The surface this nanobody covers on its target, a bacterial toxin, is mostly helical, with a short stretch of strand alongside. Leucines, tyrosines and a histidine offer places to pack, interspersed with charged side chains.

Target sequence: MAVYSLSSKAAADLDGIYEYTILHFGLEQARVYLLGLHERFEMLAKQPTQGRKADELAPGLRQLGHQSHIVFYLAKNDGIRIVRVLHHSMDVTRHV

Starting nanobody: EVQLVESGGGVVQPGRSLRLSCAASGFSLSRYDMHWVRQAPGKGLEWIGNIFPGGLALYNPSLKSLVTISRDDSTNTLYLQMNSLRAEDTAIYYCARDNGFSFEIDEFDYWGKGTLVTVSS

Here is the predicted structure of the unmutated complex.
């Protein structure tokens, strides 16, 4: 079964996204947004090549957009590892 | 057969911590969105938080930093750590399985019987 895992930095990214979304859009929208990210991670675990290659940032890295964020991940033998989830306006070279 | 059995409730003094357990059988916790919900005397159900299959936990913001949800896949057990307990935390605490990932309490398909936590001096 294909699964995803989160790096410690990715988990912190998601906590921040949840808090930011609560503050600006309310609890219900934040729960919906985080559910959407979870569903995207499961889809990527099943089809790891769906995101584009981002080897310029780190060897083997891939990325895929999800609304206001970019999901950075590594393909694994039986799924993926989520490395970061960063806002699309951020300078990714400083955060990957 | 799917079963959820909560344990670890009891009487505890204010300011103390308590860890609740939810032993799951008949399915793998790692495949479902699992929730903790509580009901204080005379009140409706209050969502505490959830943990997704991938390990991400979300919490009711009113309980931020007071609770932690974790999961041990090797024992198929869900946990709720509660800190700095107050009288208003007196409630029956339930674990529940979300079959549809919808966050709607009325869409949870299996519930434990609950475990009573009483915070009293």
């Amino acid at each position: 079964m294909a699964v995803y895992s989160l790096s410690s930095k990715a988990a912190a990214d998601l906590d921040g996204i949840y808090e930011y979304t609560i503050l600006h859009f309310g609890l219900e929208q934040a729960r919906v947004y985080l559910l959407g990210l979870h569903e995207r991670f499961e889809m990527l675990a099943k089809q790891p090549t769906q995101g584009r290659k981002a080897d310029e940032l780190a060897p083997g890295l891939r990325q895929l957009g999800h609304q206001s964020h970019i999901v950075f991940y590594l393909a694994k033998n039986d799924g993926i590892r989520i490395v970061r989830v960063l806002h699309h306006s951020m300078d990714v070279t400083r955060h990957v | 057969e799917v079963q959820l059995v909560e344990s670890g409730g009891g009487v505890v003094q204010p300011g103390r911590s308590l860890r609740l357990s939810c032993a799951a059988s008949g399915f793998s916790l790692s495949r479902y969105d699992m929730h903790w919900v509580r009901q204080a005397p005379g009140k409706g159900l209050e969502w505490i938080g959830n943990i997704f299959p991938g390990g991400l936990a979300l919490y009711n913001p009113s309980l931020k930093s007071l609770v932690t949800i974790s999961r041990d896949d090797s024992t198929n057990t869900l946990y709720l750590q509660m800190n700095s307990l107050r009288a208003e935390d007196t409630a029956i605490y339930y674990c529940a399985r979300d079959n549809g990932f919808s966050f709607e309490i009325d869409e949870f398909d299996y519930w434990g019987k609950g475990t009573l936590v009483t915070v009293s001096s």

Numbering is sequential along each chain and follows no antibody scheme. All structures and effects on binding described here are predicted by computation, and none has been measured at the bench.

At the start, the binder's CDR2 loop lies across the target's helices and reaches the strand. Binder Phe103, in CDR3, and Trp47, in the framework, rest against target Arg31, while framework Lys64 forms a salt bridge with target Glu19. Each mutant is made from, and compared with, the parent sequence, meaning the best design so far.

## Mutant 1: Arg31Gln/Phe52Lys

With Arg31Gln/Phe52Lys, predicted binding is weaker. In the parent sequence, binder Arg31 in CDR1 touches target Met1, and Phe52 in CDR2 lies against target Leu35 and His38. The mutant cannot be placed reliably on the target. A charged lysine may suit the ring's site poorly, but either swap could be responsible.

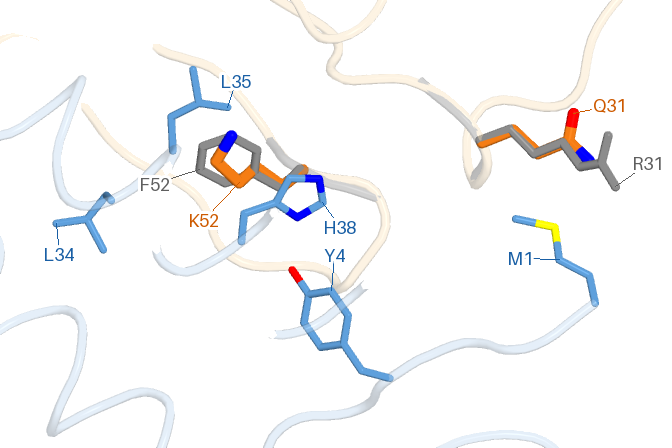
Arg31Gln/Phe52Lys is overlaid on the parent pose, with old side chains gray, new ones orange, and target Met1, Tyr4, Leu34, Leu35 and His38 blue. Throughout, dashed lines are the polar contacts of just the one model drawn; only those that persist from model to model count as bonds in the text.

## Mutant 2: Phe52Leu/Gly54Val

Phe52Leu/Gly54Val underperforms in silico. Leucine keeps binder position 52 hydrophobic but gives up the flat ring, while valine adds bulk where Gly54 only grazes target Tyr4 and Leu6. No dependable model of the complex emerges, and the effects of the two CDR2 swaps cannot be separated.

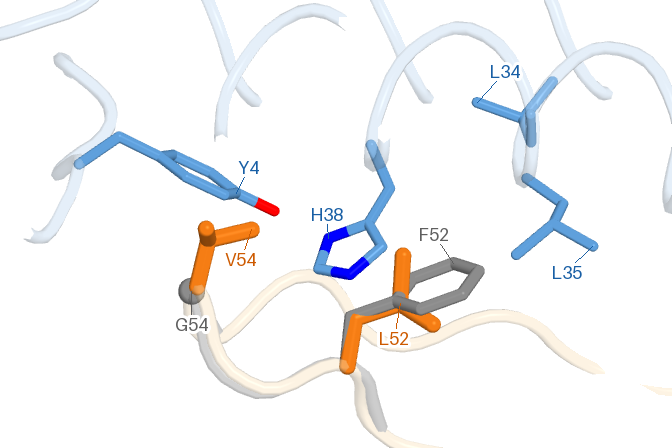
Phe52Leu/Gly54Val is overlaid on the parent pose near target Tyr4, Leu34, Leu35 and His38.

## Mutant 3: Ser28Thr/Phe52Tyr

Predicted affinity decreases with Ser28Thr/Phe52Tyr. Binder Ser28, in CDR1, has no lasting contact with the target, so suspicion falls on position 52, where a new hydroxyl might be awkward to bury beside target Leu35 and His38. This is tentative, since the swaps come together and the mutant's placement is uncertain.

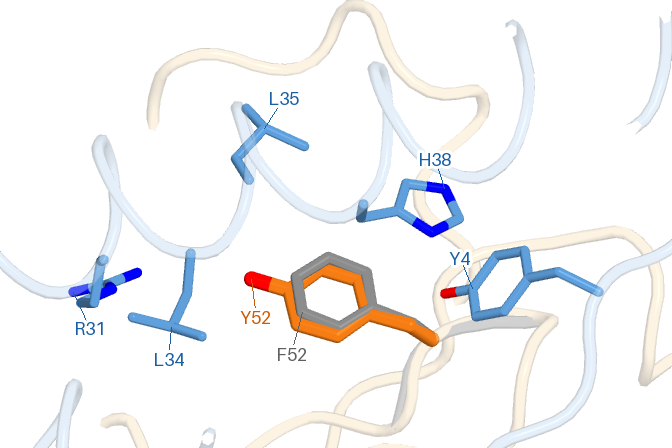
Phe52Tyr is overlaid on the parent pose near target Tyr4, Arg31, Leu34, Leu35 and His38.

## Mutant 4: Leu56Tyr

Leu56Tyr outperforms the parent sequence in silico and is carried forward. The CDR2 leucine touches target Leu6 and Leu14. Tyrosine keeps both, reaches target Ala11 and His38, and hydrogen-bonds to the side chain and backbone of target Asp15. A ring with a polar tip seems well matched to this largely hydrophobic site with an acidic edge.

Neighboring contacts shift too. Binder Phe52 gains target Leu34, and the backbone of binder Gly54 bonds to target Tyr4. Meanwhile, binder Pro53 leaves target His38, and binder Asp33 now sits near the similarly charged target Glu42.

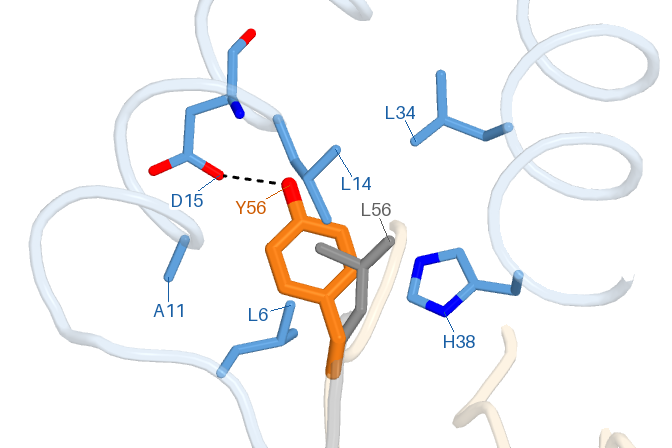
Leu56Tyr is shown among target Leu6, Ala11, Leu14, Asp15, Leu34 and His38.

## Mutant 5: Asp33Tyr

For Asp33Tyr, predicted binding is weaker. This CDR1 swap removes the negative charge near target Glu42 and adds packing against target Leu35, but binder Gly54 loses its hydrogen bond to target Tyr4. The bulky ring may nudge CDR2 enough to outweigh the local gains.

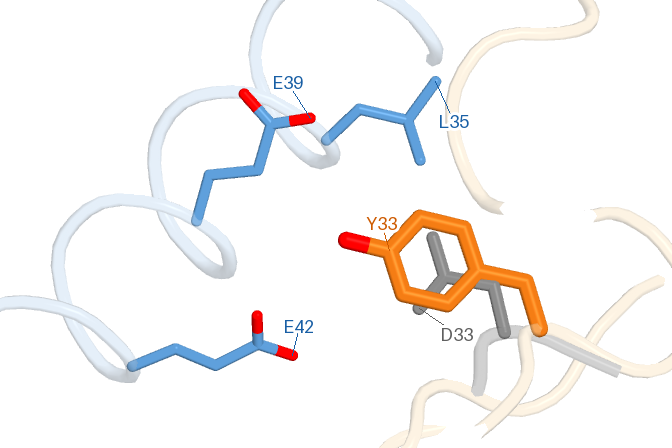
Asp33Tyr is shown with target Leu35, Glu39 and Glu42.

## Mutant 6: Gly54Val

Predicted affinity decreases sharply with Gly54Val. In the parent sequence, this glycine's backbone bonds to target Tyr4, whereas the mutant has no trustworthy placement. A branched side chain probably crowds that close approach or disfavors a backbone shape that glycine adopts easily.

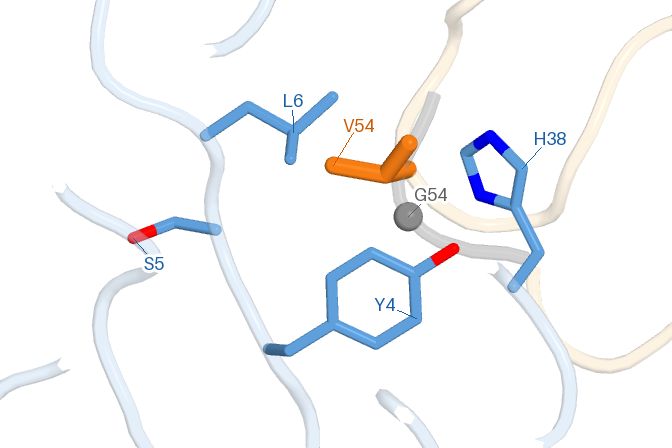
Gly54Val is shown beside target Tyr4, Ser5, Leu6 and His38.

## Mutant 7: Ala57Thr

Ala57Thr underperforms by a wide margin in silico. Binder Ala57 makes no consistent contact with the target, and the mutant's position is unresolved, so contacts do not explain the loss. An effect on the shape of CDR2 is one possibility.

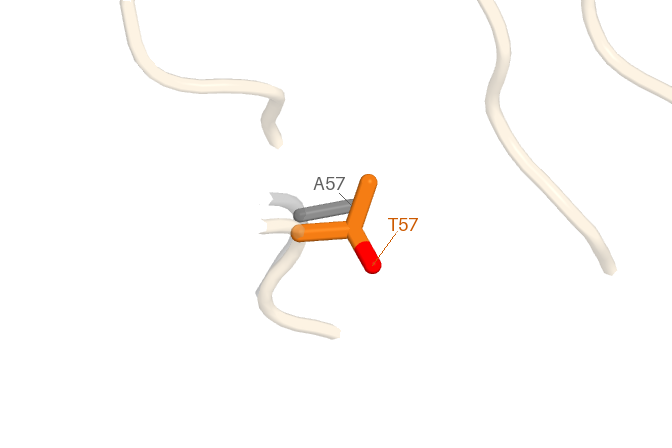
Ala57Thr is shown with no target residue near enough to draw.

## Mutant 8: Tyr56Thr/Phe101Ile

With Tyr56Thr/Phe101Ile, predicted binding is much weaker. The complex cannot be modelled reliably, but threonine looks too short to reproduce the tyrosine's packing and its bonds to target Asp15. Binder Phe101, in CDR3, has no stable target partner, which makes position 56 the likelier cause without proving it.

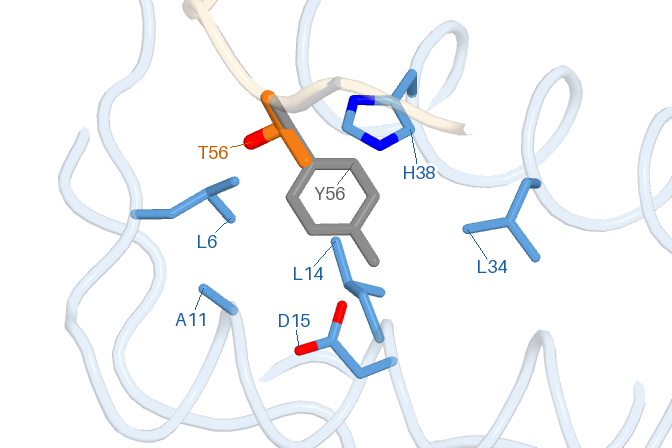
Tyr56Thr is overlaid on the parent pose among target Leu6, Ala11, Leu14, Asp15, Leu34 and His38.

## Mutant 9: Leu58Gln

Leu58Gln brings a large decrease in predicted affinity. The CDR2 leucine nestles against target Tyr18 and Leu34, and no convincing arrangement is found for its replacement. Glutamine is roughly similar in size, but its polar amide is probably costly to bury there.

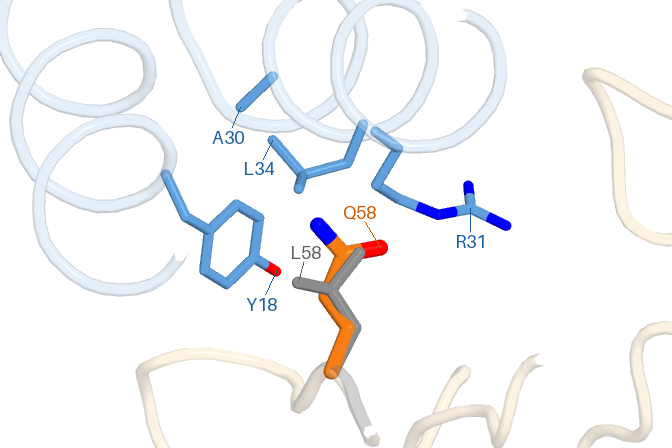
Leu58Gln is overlaid on the parent pose near target Tyr18, Ala30, Arg31 and Leu34.

## Mutant 10: Asp33Arg/Phe101Val

Predicted affinity increases with Asp33Arg/Phe101Val, and both swaps join the parent sequence. Binder Arg33 leans on target Leu35, and the like-charge pairing with target Glu42 disappears. Tyrosine does both as well, but here the bond from binder Gly54 to target Tyr4 survives. A positive charge may also suit this acidic neighborhood, although no salt bridge appears. Binder position 101 has no steady contact before or after, yet a contribution from it cannot be excluded.

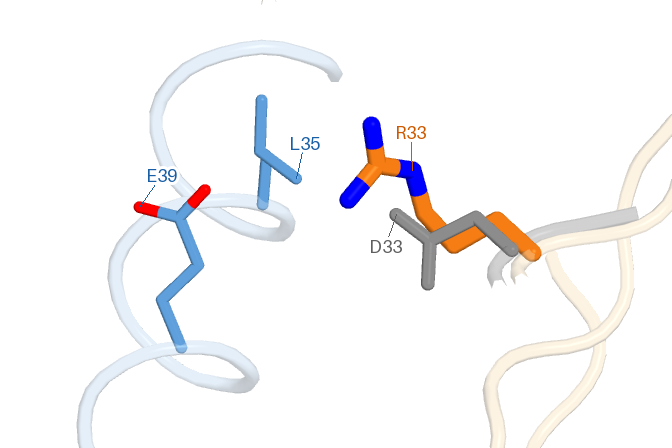
Asp33Arg is shown with target Leu35 and Glu39.

## Mutant 11: Phe52Val

Phe52Val makes predicted binding far weaker. In the parent sequence, the ring spans target Leu34, Leu35 and His38, a patch that valine is presumably too small to cover. The mutant's own contacts are uncertain, but this single swap shows that position 52 matters in itself.

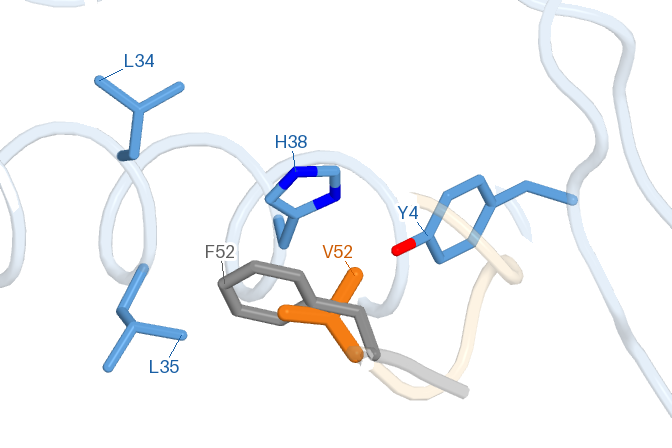
Phe52Val is shown with target Tyr4, Leu34, Leu35 and His38.

## Mutant 12: Arg33Ala/Gly54Met

In silico, Arg33Ala/Gly54Met underperforms severely. Alanine lacks the arginine's reach toward target Leu35, and methionine puts a long side chain where the binder's backbone meets target Tyr4. No clear binding geometry results. The outcome fits a need for glycine at position 54, though both swaps may contribute.

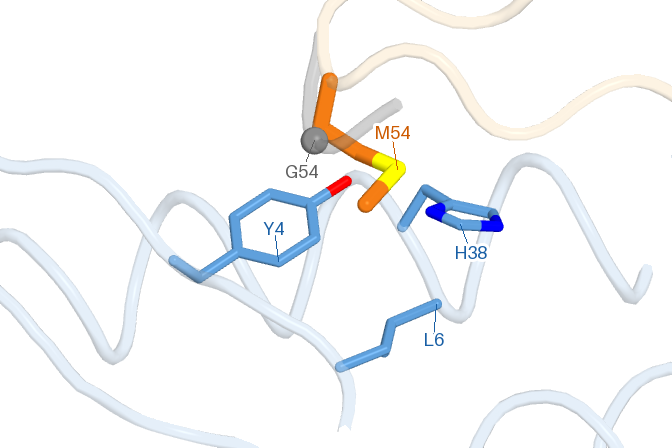
Gly54Met is shown beside target Tyr4, Leu6 and His38.

## Mutant 13: Pro53Tyr/Val101Leu

Predicted affinity decreases steeply with Pro53Tyr/Val101Leu. Binder Pro53, in CDR2, only brushes target Tyr4 and Glu42. Tyrosine packs against both, but the neighboring Gly54 loses its bond to target Tyr4, while binder position 101 still makes no lasting contact. As with Asp33Tyr, extra packing may not repay the loss of that backbone bond.

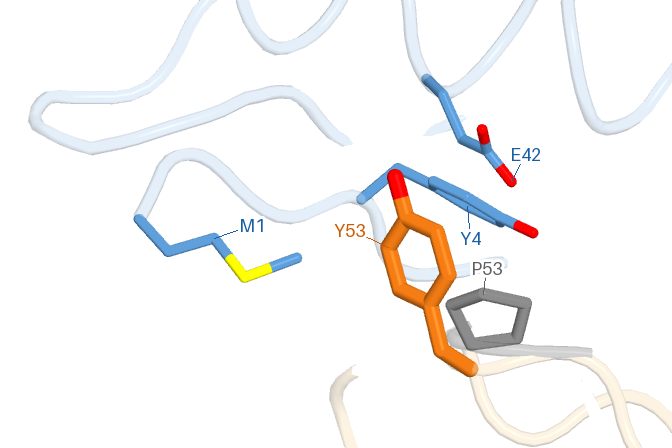
Pro53Tyr is shown with target Met1, Tyr4 and Glu42.

## Mutant 14: Pro53Ile/Glu107Asp

With Pro53Ile/Glu107Asp, predicted binding is stronger, and this becomes the parent sequence. Binder Ile53 rests against target Glu42 while Gly54 keeps its hydrogen bond, suggesting that a moderate side chain fits without disturbing the loop. Binder position 107, in CDR3, has no regular target contact with either acid. Isoleucine is therefore the more plausible source of the gain, but it is not tested alone.

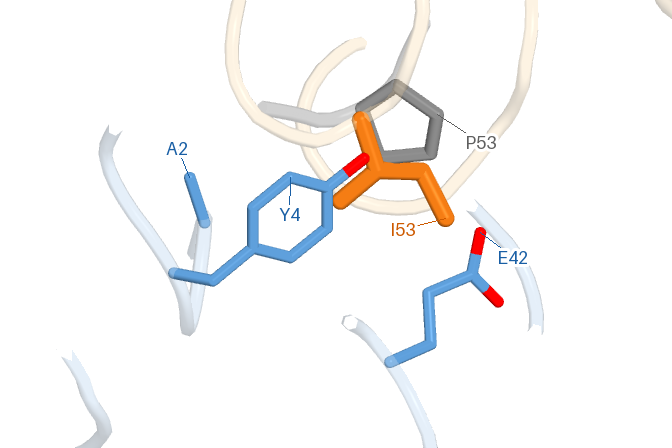
Pro53Ile is shown with target Ala2, Tyr4 and Glu42.

## Mutant 15: Phe103Leu

Phe103Leu leaves predicted affinity essentially unchanged, and the parent sequence keeps phenylalanine. Both residues pack against target Arg31 and Leu35 and bond to that arginine through their backbone. An aromatic ring thus appears dispensable at this CDR3 position.

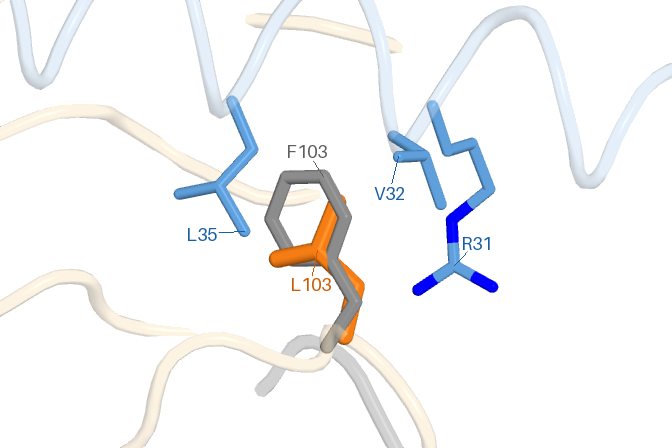
Phe103Leu is shown with target Arg31, Val32 and Leu35.

## Mutant 16: Tyr56Phe

Tyr56Phe underperforms in silico. The ring retains its packing partners and touches target Asp15, but without the hydroxyl it cannot hydrogen-bond there. Framework Pro61 of the binder also loses contact with target Ile22. Since the hydroxyl is the only chemical difference, its bonds probably supply part of tyrosine's advantage.

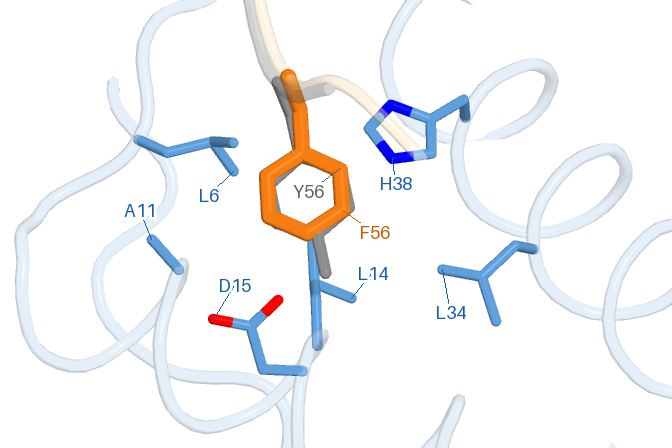
Tyr56Phe is shown among target Leu6, Ala11, Leu14, Asp15, Leu34 and His38.

## Mutant 17: Leu58Phe

For Leu58Phe, predicted binding is much weaker. Phenylalanine still meets target Tyr18 and Leu34 and adds target Arg31, so the contacts alone do not account for the drop. Taken with Leu58Gln, the result suggests that this site selects for shape as well as hydrophobicity.

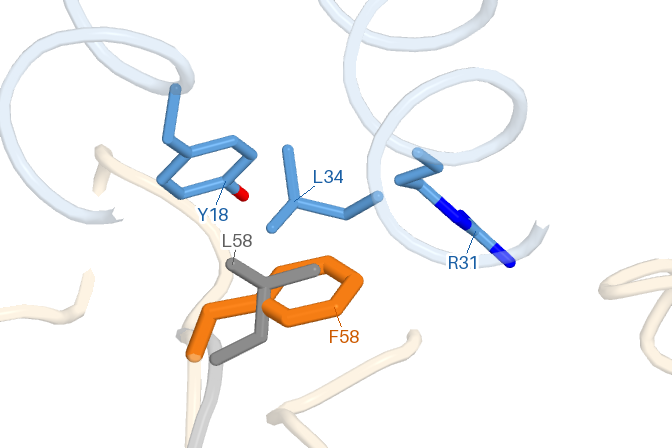
Leu58Phe is shown with target Tyr18, Arg31 and Leu34.

## What this target wants

The best design overall is mutant 14, which carries Asp33Arg/Pro53Ile/Leu56Tyr/Phe101Val/Glu107Asp. Its predicted binding is far stronger than the starting nanobody's, and its interface is modelled with moderate confidence.

Final nanobody: EVQLVESGGGVVQPGRSLRLSCAASGFSLSRYRMHWVRQAPGKGLEWIGNIFIGGYALYNPSLKSLVTISRDDSTNTLYLQMNSLRAEDTAIYYCARDNGVSFEIDDFDYWGKGTLVTVSS

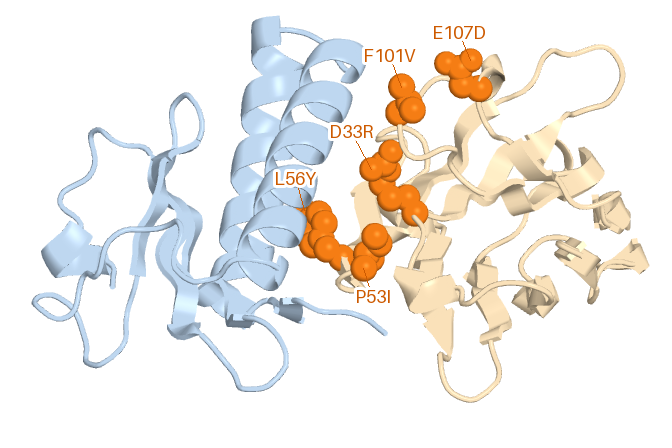
The whole final complex shows the target in pale blue and the binder in pale orange, with side chains that differ from the start as orange spheres.

The predictions favor an interface carried by the binder's CDR2. They prefer phenylalanine at position 52 over target Leu34, Leu35 and His38, glycine at 54 for the backbone bond to target Tyr4, and leucine at 58 against target Tyr18 and Leu34. At binder position 56 they prefer tyrosine, whose ring packs while its hydroxyl reaches target Asp15.

Around this core, the binder appears to benefit from arginine at 33 and a medium-sized hydrophobic residue, isoleucine, at 53, although each arrives with a second swap. Either phenylalanine or leucine serves at 103.

The same predictions argue against adding a side chain at binder position 54, replacing the ring at 52, or putting a polar or aromatic residue at 58. Tyrosines at 33 and 53 are also best avoided, as each accompanies loss of the bond to target Tyr4. Even binder Ala57, with no steady target contact, is worth keeping, since threonine there sharply lowers predicted affinity.